Swaps in a minibinder against 3-ketoacyl-ACP reductase

The target is 3-ketoacyl-ACP reductase from Actinomycetes.

Target sequence: MTAPQTPASVTVITGGAGTLGTAMAERMSEESDIVVLLDRDEAAVGAVAAELADRTGRSVVGWRADVSDEGDIQASVDRIAGTYGRLDRLVNNAAINRRGSLADQDPLTWDEAMAVNLRGPMLLCRAALSLWHRTGWGRVVNIASRTWLGGGPTSYVTSKAGVVGLTRTLAVELGPFGVTVNAVAPSMIATGFTTAGRDEAQFRELTERHLRLTPMGRLATPADVAEAVAFLASDKAGFITGEVLHVCGGAQLAATP

Starting binder: GLSDFERMLKLSKEEREERLRNLAKAEARQLAKAAGPEDKEKIRKMFGRAMENVRNEPAAQEY

Modelled complex:
Amino acid sequence: MTAPQTPASVTVITGGAGTLGTAMAERMSEESDIVVLLDRDEAAVGAVAAELADRTGRSVVGWRADVSDEGDIQASVDRIAGTYGRLDRLVNNAAINRRGSLADQDPLTWDEAMAVNLRGPMLLCRAALSLWHRTGWGRVVNIASRTWLGGGPTSYVTSKAGVVGLTRTLAVELGPFGVTVNAVAPSMIATGFTTAGRDEAQFRELTERHLRLTPMGRLATPADVAEAVAFLASDKAGFITGEVLHVCGGAQLAATP
Amino acid sequence: GLSDFERMLKLSKEEREERLRNLAKAEARQLAKAAGPEDKEKIRKMFGRAMENVRNEPAAQEY
Repeated sequence: MTAPQTPASVTVITGGAGTLGTAMAERMSEESDIVVLLDRDEAAVGAVAAELADRTGRSVVGWRADVSDEGDIQASVDRIAGTYGRLDRLVNNAAINRRGSLADQDPLTWDEAMAVNLRGPMLLCRAALSLWHRTGWGRVVNIASRTWLGGGPTSYVTSKAGVVGLTRTLAVELGPFGVTVNAVAPSMIATGFTTAGRDEAQFRELTERHLRLTPMGRLATPADVAEAVAFLASDKAGFITGEVLHVCGGAQLAATP
Repeated sequence: GLSDFERMLKLSKEEREERLRNLAKAEARQLAKAAGPEDKEKIRKMFGRAMENVRNEPAAQEY
């Protein structure tokens, strides 16, 4: 399927059932003919896509895919190719954060974090290569994390620092094909939910620490991140590649609290 | 300080409630179009899962 007289654009967002993925899906639907949300939670991503399509009138679909599973990735890209004939924009947002310090780092949870946060983006980009070679145009935006600068849970930080390396090396390799590859590194994001499942005192202390780090005096919102992603995925960002854009309200400049 | 944290919590609650309302509205529209009880069950399960995720997400996350 293609638009009659304007460039057709197909946007794929992983982790589409999550708060950030949903916000990016809504924003990207404003400039995409189709938004395909991928998430391992089939029921949740189906509902999110349906809600967005119903409320906005835009084409948003949700499909099950576990980005740690090479077969799921290939099947998803094959389905995109068969259904839409192109993949223009890829937002690698799916991630897991297994909390823990070095002393508590379980190798299995380490491997899980690498498989989802780092290998998944690589495999998706690899699966999309033939489509980008055909069109000569693409945008990859990887969701990294401010923590690559400042530390945090061992596997999470390492995987997100790895995403920066992946971003830079693929920018070099894919630039000749008209594909840009960039990362967005958010700080703490206000996600709009209760403290359910967390000790309120721990949550307050963490939040207050992040607020002290942030010159702009507030947490980022999902919309703040979505706007940065939309810019990097646009035609207007065509000479920006290999960059890491911190969406942190200045928190990335802080020493320590 | 505490007022910044309280303001964040208020905005987080308002945003959560809006997302839950939007999911509930979409669910109601799909239930109205459903062909039968099995389709309705699938719709309720699908939206129930999404709403559960919204209810359980922390008010802020470090990314």

All structures and outcomes here are computed predictions, not laboratory measurements.

1. What do L23E and K45M do to the starting binder, the first baseline, where L23 rests against target E51 and K45 grazes target A43? Prediction: The pair weakens binding, so the baseline stays. The variant cannot be placed reliably on the target. Repulsion between the new glutamate and target E51 is plausible, though neither swap is tested alone.

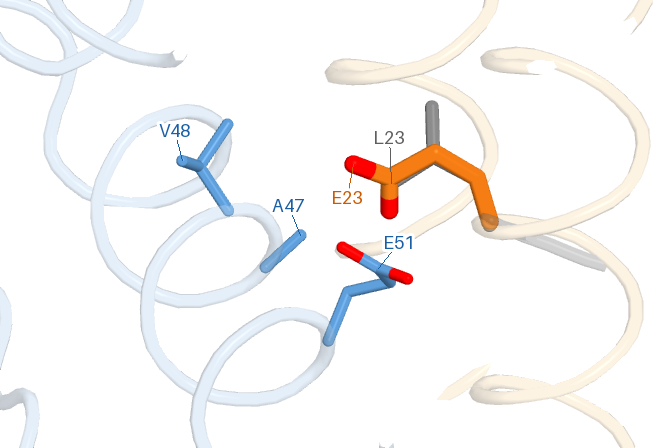
L23E near target A47, V48 and E51, with the old side chain gray, the new one orange and target residues blue. Each close-up shows one of several predicted models, with close polar atoms joined by dashes; the text goes by what most predictions agree on, which may be fewer bonds.

2. Binder F5 lies against target F203, R204 and T207, while R16 touches target F193 and shares a backbone hydrogen bond with G192. How do F5Y and R16Q fare? Prediction: They are strongly favored and become the baseline. Y5 keeps the ring's contacts and adds target E208. Q16 meets target T191, G192 and F193, hydrogen-bonding to the T191 backbone, and binder E57 and Q61 gain hydrogen bonds to this same loop. Either the wider ring contact or the closer hold on the loop could be responsible.

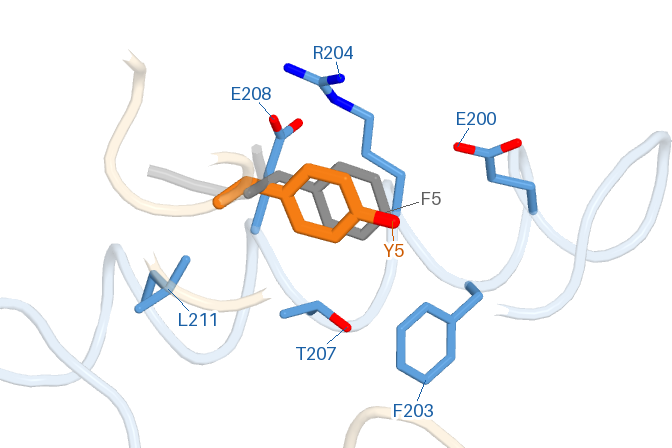
F5Y beside target E200, F203, R204, T207, E208 and L211.

3. What if R19N and R49N replace the binder arginines that hydrogen-bond to target T19 and form a salt bridge with target D41, respectively? Prediction: The calculation disfavors the variant, and it is dropped. N19 has no stable partner, and N49 touches only target A43. Short, neutral asparagine probably lacks the reach and charge these sites need.

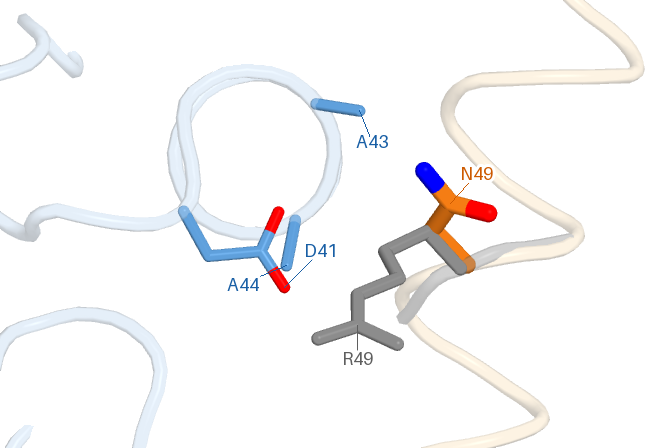
R49N with target D41, A43 and A44.

4. Binder M8 contacts target A190 and L219, and A59 sits against target F193 and F203, with backbone bonds to T191 and G192. What follows from M8L and A59N? Prediction: Binding weakens, and the baseline stands. L8 loses target A190, and binder Q61 stops packing against target T191, although N59 adds a backbone bond to target T194. The lost packing may outweigh that bond.

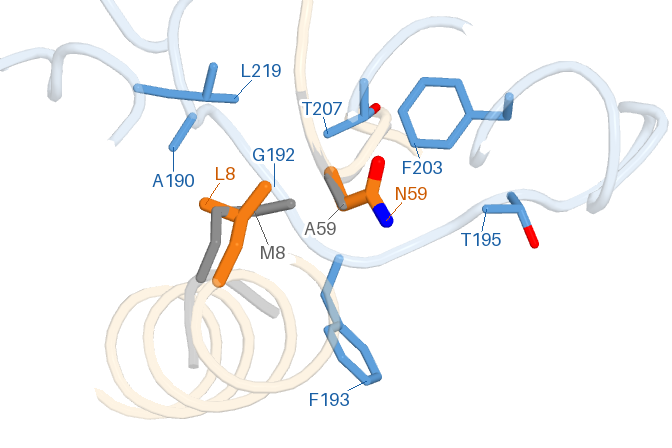
A59N and M8L among target A190, G192, F193, T195, F203, T207 and L219.

5. How does the binder respond to K13Q and N22L, given that K13 leans on target F193 and N22 on target E51 and R55? Prediction: The pair is heavily disfavored and is discarded. No dependable bound arrangement emerges, so there are no new contacts to explain the loss or assign it to either swap.

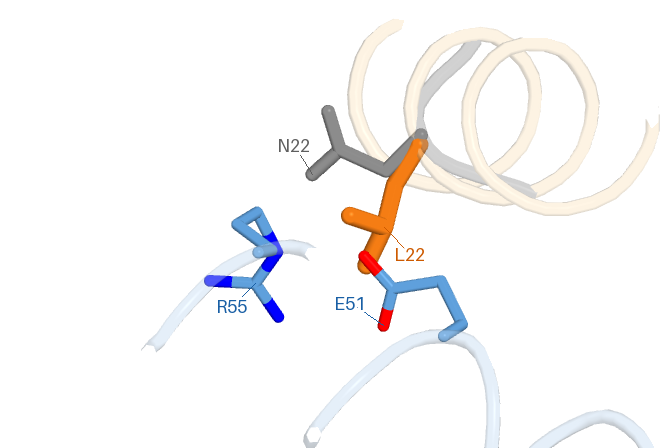
N22L near target E51 and R55, with the variant overlaid on the baseline's pose.

6. Binder N22 meets target E51 and R55, the binder's own R55 brushes target F193, and Y63 nestles against target L20, P186 and I189. What about N22Y, R55N and Y63A? Prediction: Binding weakens greatly, and none is kept. Y22 retains its neighbors and N55 stays peripheral. A63 loses target L20 while adding a backbone bond to Y156, and binder R49 stops packing on target D41. Removing a ring from a hydrophobic patch is a likely cost, though it is not isolated.

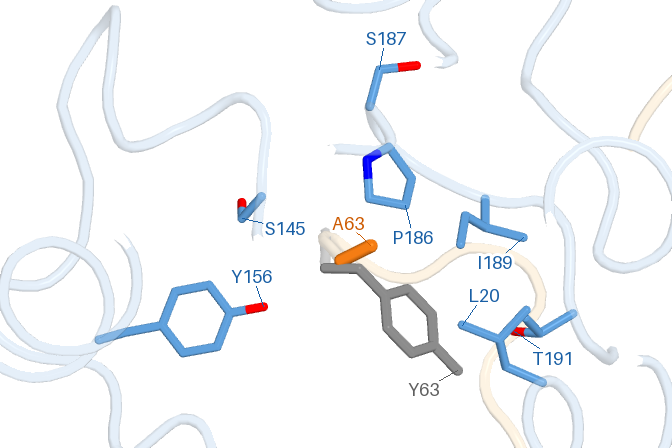
Y63A with target L20, S145, Y156, P186, S187, I189 and T191.

7. Binder Y5 spans target F203, R204, T207 and E208, R49 pairs with target D41, and Q61 hydrogen-bonds to target I189 and T191. What do Y5S, R49H and Q61Y bring? Prediction: They are disfavored, leaving the baseline in place. S5 loses target F203, H49 has a hydrogen bond instead of the salt bridge, and Y61 loses the bond to target T191. New packing by binder L9 apparently fails to compensate.

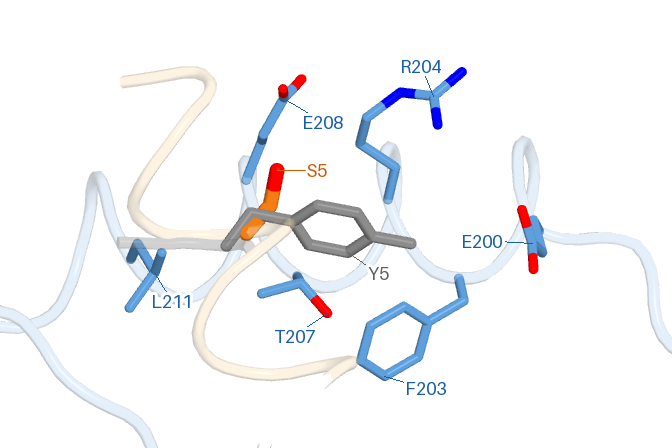
Y5S beside target E200, F203, R204, T207, E208 and L211.

8. What happens with R29F and R55V, when binder R29 forms a salt bridge with target D54 and binder R55 only skims target F193? Prediction: Binding is much weaker, so the baseline holds. F29 finds no lasting contact, V55 stays marginal, and binder S12 and R49 each lose a contact. Removing this baseline's salt bridge to target D54 may matter, but so may replacing binder R55.

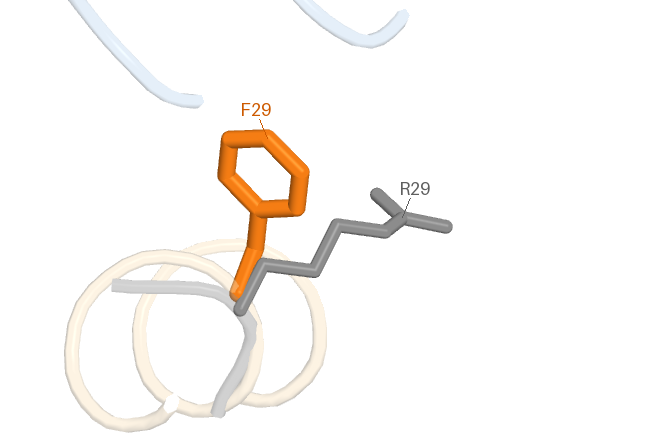
R29F, with the old binder overlaid on the new pose and no target residue near enough to draw.

9. Binder V54 grazes target F193, while E57 and E62 hydrogen-bond to target T19 and H210, respectively. How do V54N, E57V and E62V compare? Prediction: The calculation disfavors them, and they are set aside. N54 makes no consistent contact, both of those hydrogen bonds vanish, and binder R19 shifts its bond from target T19 to T191. Valine's side chain cannot hydrogen-bond, which may account for part of the loss.

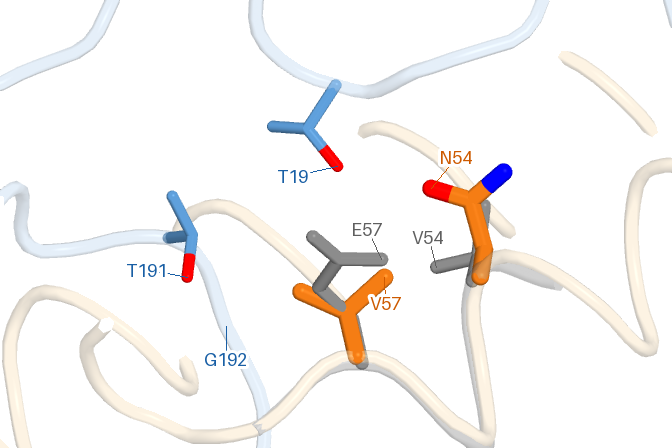
E57V and V54N near target T19, T191 and G192.

10. Binder A26 touches target E51, and Q30 just reaches target A50. What comes of A26S and Q30R? Prediction: The pair strengthens binding and joins the baseline. Target D54 now takes a hydrogen bond from S26, a salt bridge from R30 and, through its backbone, a bond from binder R29. Surrounding this acidic residue with donors and positive charge probably explains the gain.

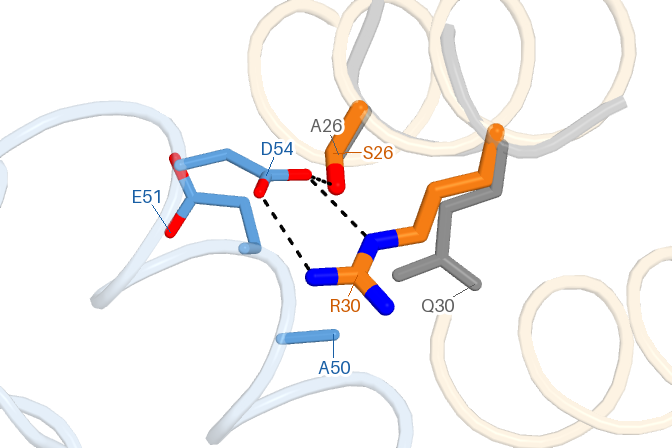
A26S and Q30R with target A50, E51 and D54.

11. What is the effect of R19S and A60R, where binder R19 hydrogen-bonds to target T19 and A60 rests on target M188? Prediction: The variant is disfavored and goes no further. Neither new residue holds a contact, and binder E57 shifts from target T191 and G192 toward G18. Serine may be too short for its site and arginine too bulky for the other.

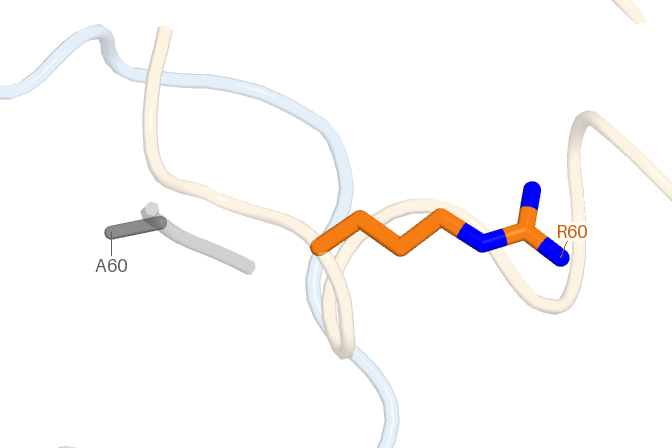
A60R, with the old binder overlaid on the new pose and no target residue within drawing range.

12. Binder Q16 now touches target G192 and F193, R29 bonds to the backbone of target D54, and Y63 contacts target L20, P186 and I189. How do Q16S, R29N and Y63F fare? Prediction: They are favored, and all enter the baseline. S16 keeps target F193, N29 disengages, F63 preserves the ring's contacts, and binder E6 gains a salt bridge with target R204. Phenylalanine may better suit the nonpolar patch, while binder S26 and R30 may make R29 dispensable.

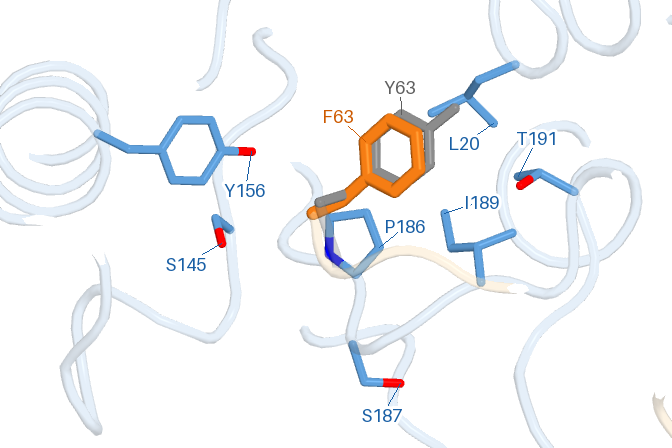
Y63F with target L20, S145, Y156, P186, S187, I189 and T191.

13. With binder Y5 against target F203, R204, T207 and E208, and A60 against target M188, what do Y5D and A60T do? Prediction: They weaken binding sharply and are rejected. D5 loses target F203 and brings negative charge close to E208, and the salt bridge from binder E6 disappears. T60 adds contact with target F203, so ring loss and repulsion seem the likelier causes.

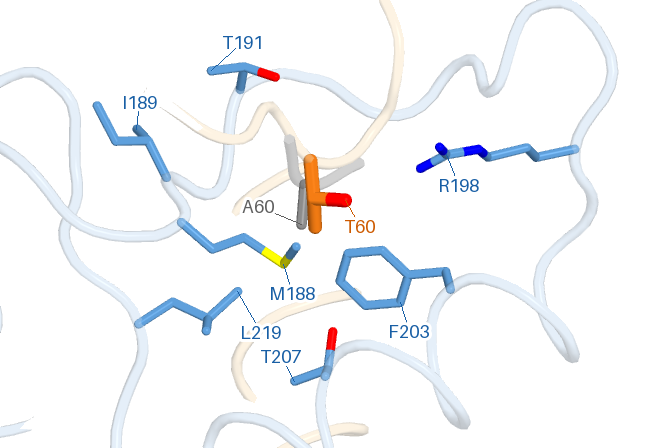
A60T among target M188, I189, T191, R198, F203, T207 and L219.

14. Binder S3 hydrogen-bonds to target R204, Y5 covers the helix around it, and S12 bonds to the backbone of target T191 and G192. What about S3D, Y5Q and S12Q? Prediction: The calculation disfavors the set, and the baseline remains. Both serines' bonds go, leaving D3 unpartnered and Q12 against target A190. Q5 bonds to target R204 and T207 but loses F203 and E208, suggesting that its polar contacts cannot repay the combined losses.

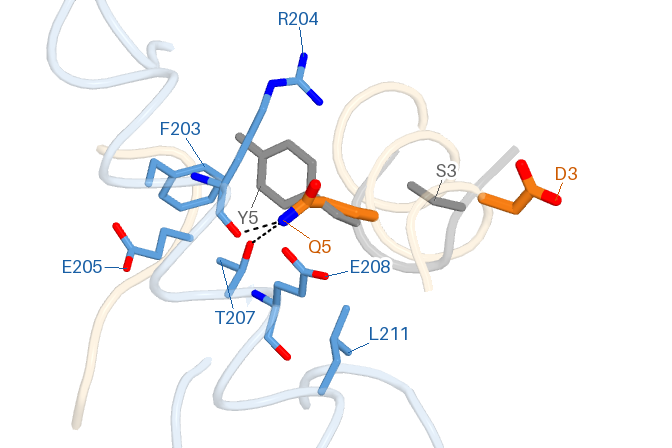
Y5Q and S3D beside target F203, R204, E205, T207, E208 and L211.

15. Binder R49 and E62 form salt bridges with target D41 and R146, respectively. What changes with R49K and E62I? Prediction: Binding is essentially unchanged, and the baseline is retained. K49 preserves its bridge, suggesting that either positive side chain serves. I62 loses its bridge but lies against target M188 and H210, which, with new contacts elsewhere, may offset the loss.

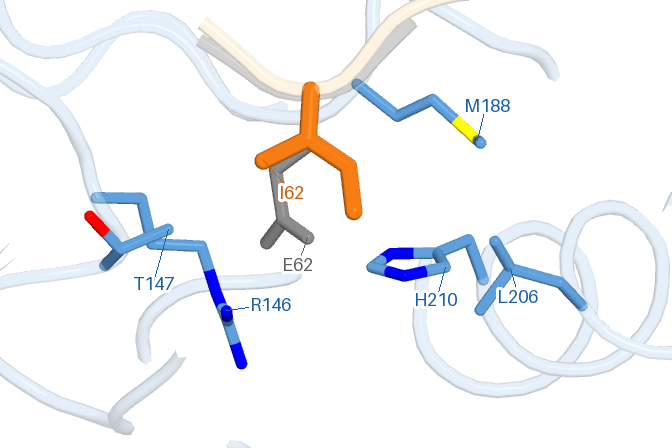
E62I with target R146, T147, M188, L206 and H210.

16. Binder E6 pairs with target R204, F47 touches target A47, and F63 sits against target L20, P186 and I189. What results from E6Y, F47M and F63S? Prediction: The variant is strongly disfavored and is not adopted. Its placement is too uncertain to read contacts from. Losing the charge at binder position 6 or the terminal ring could plausibly contribute.

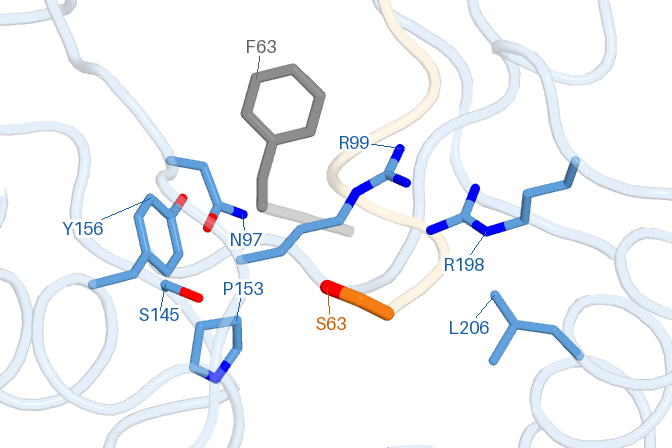
F63S near target N97, R99, S145, P153, Y156, R198 and L206, with the variant overlaid on the baseline's pose.

The best design overall carries F5Y, R16S, A26S, R29N, Q30R and Y63F. Its interface is modelled with confidence, and the calculation favors it greatly over the start.

Best design: GLSDYERMLKLSKEESEERLRNLAKSEANRLAKAAGPEDKEKIRKMFGRAMENVRNEPAAQEF

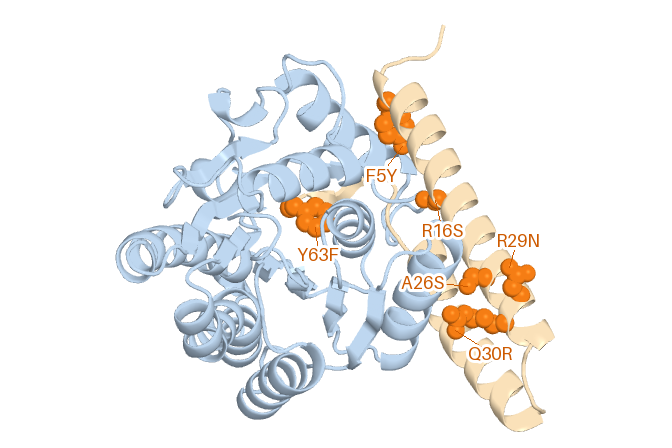
The whole final complex, with the target pale blue, the binder pale orange and side chains that differ from the start as orange spheres.

Because swaps always come in groups, preferences at single positions are inferences. The predictions favor an aromatic ring near each end of the binder: tyrosine at 5 against the target helix from F203 to E208, and phenylalanine at 63 against target L20, P186 and I189. Binder residues 57 to 61 hold the target's I189 to T194 stretch largely through backbone bonds, with alanines preferred at 59 and 60 and side-chain hydrogen bonds from E57 and Q61. Binder M8 and the small, polar S12 and S16 support the same stretch.

The predictions also favor well-placed polar partners: binder S26 and R30 for target D54, arginine or lysine at binder 49 for target D41, and binder R19 for target T19. Binder position 62 appears to tolerate isoleucine, and 29 asparagine once target D54 has other partners. Disfavored variants suggest avoiding the loss of either end ring, shorter neutral residues at 19 or 49, added bulk at 59 or 60, and acidic side chains beside target E51 or E208. Binder N22 and R55 also merit caution, since every variant that changes either is strongly disfavored, for reasons the contacts leave unclear.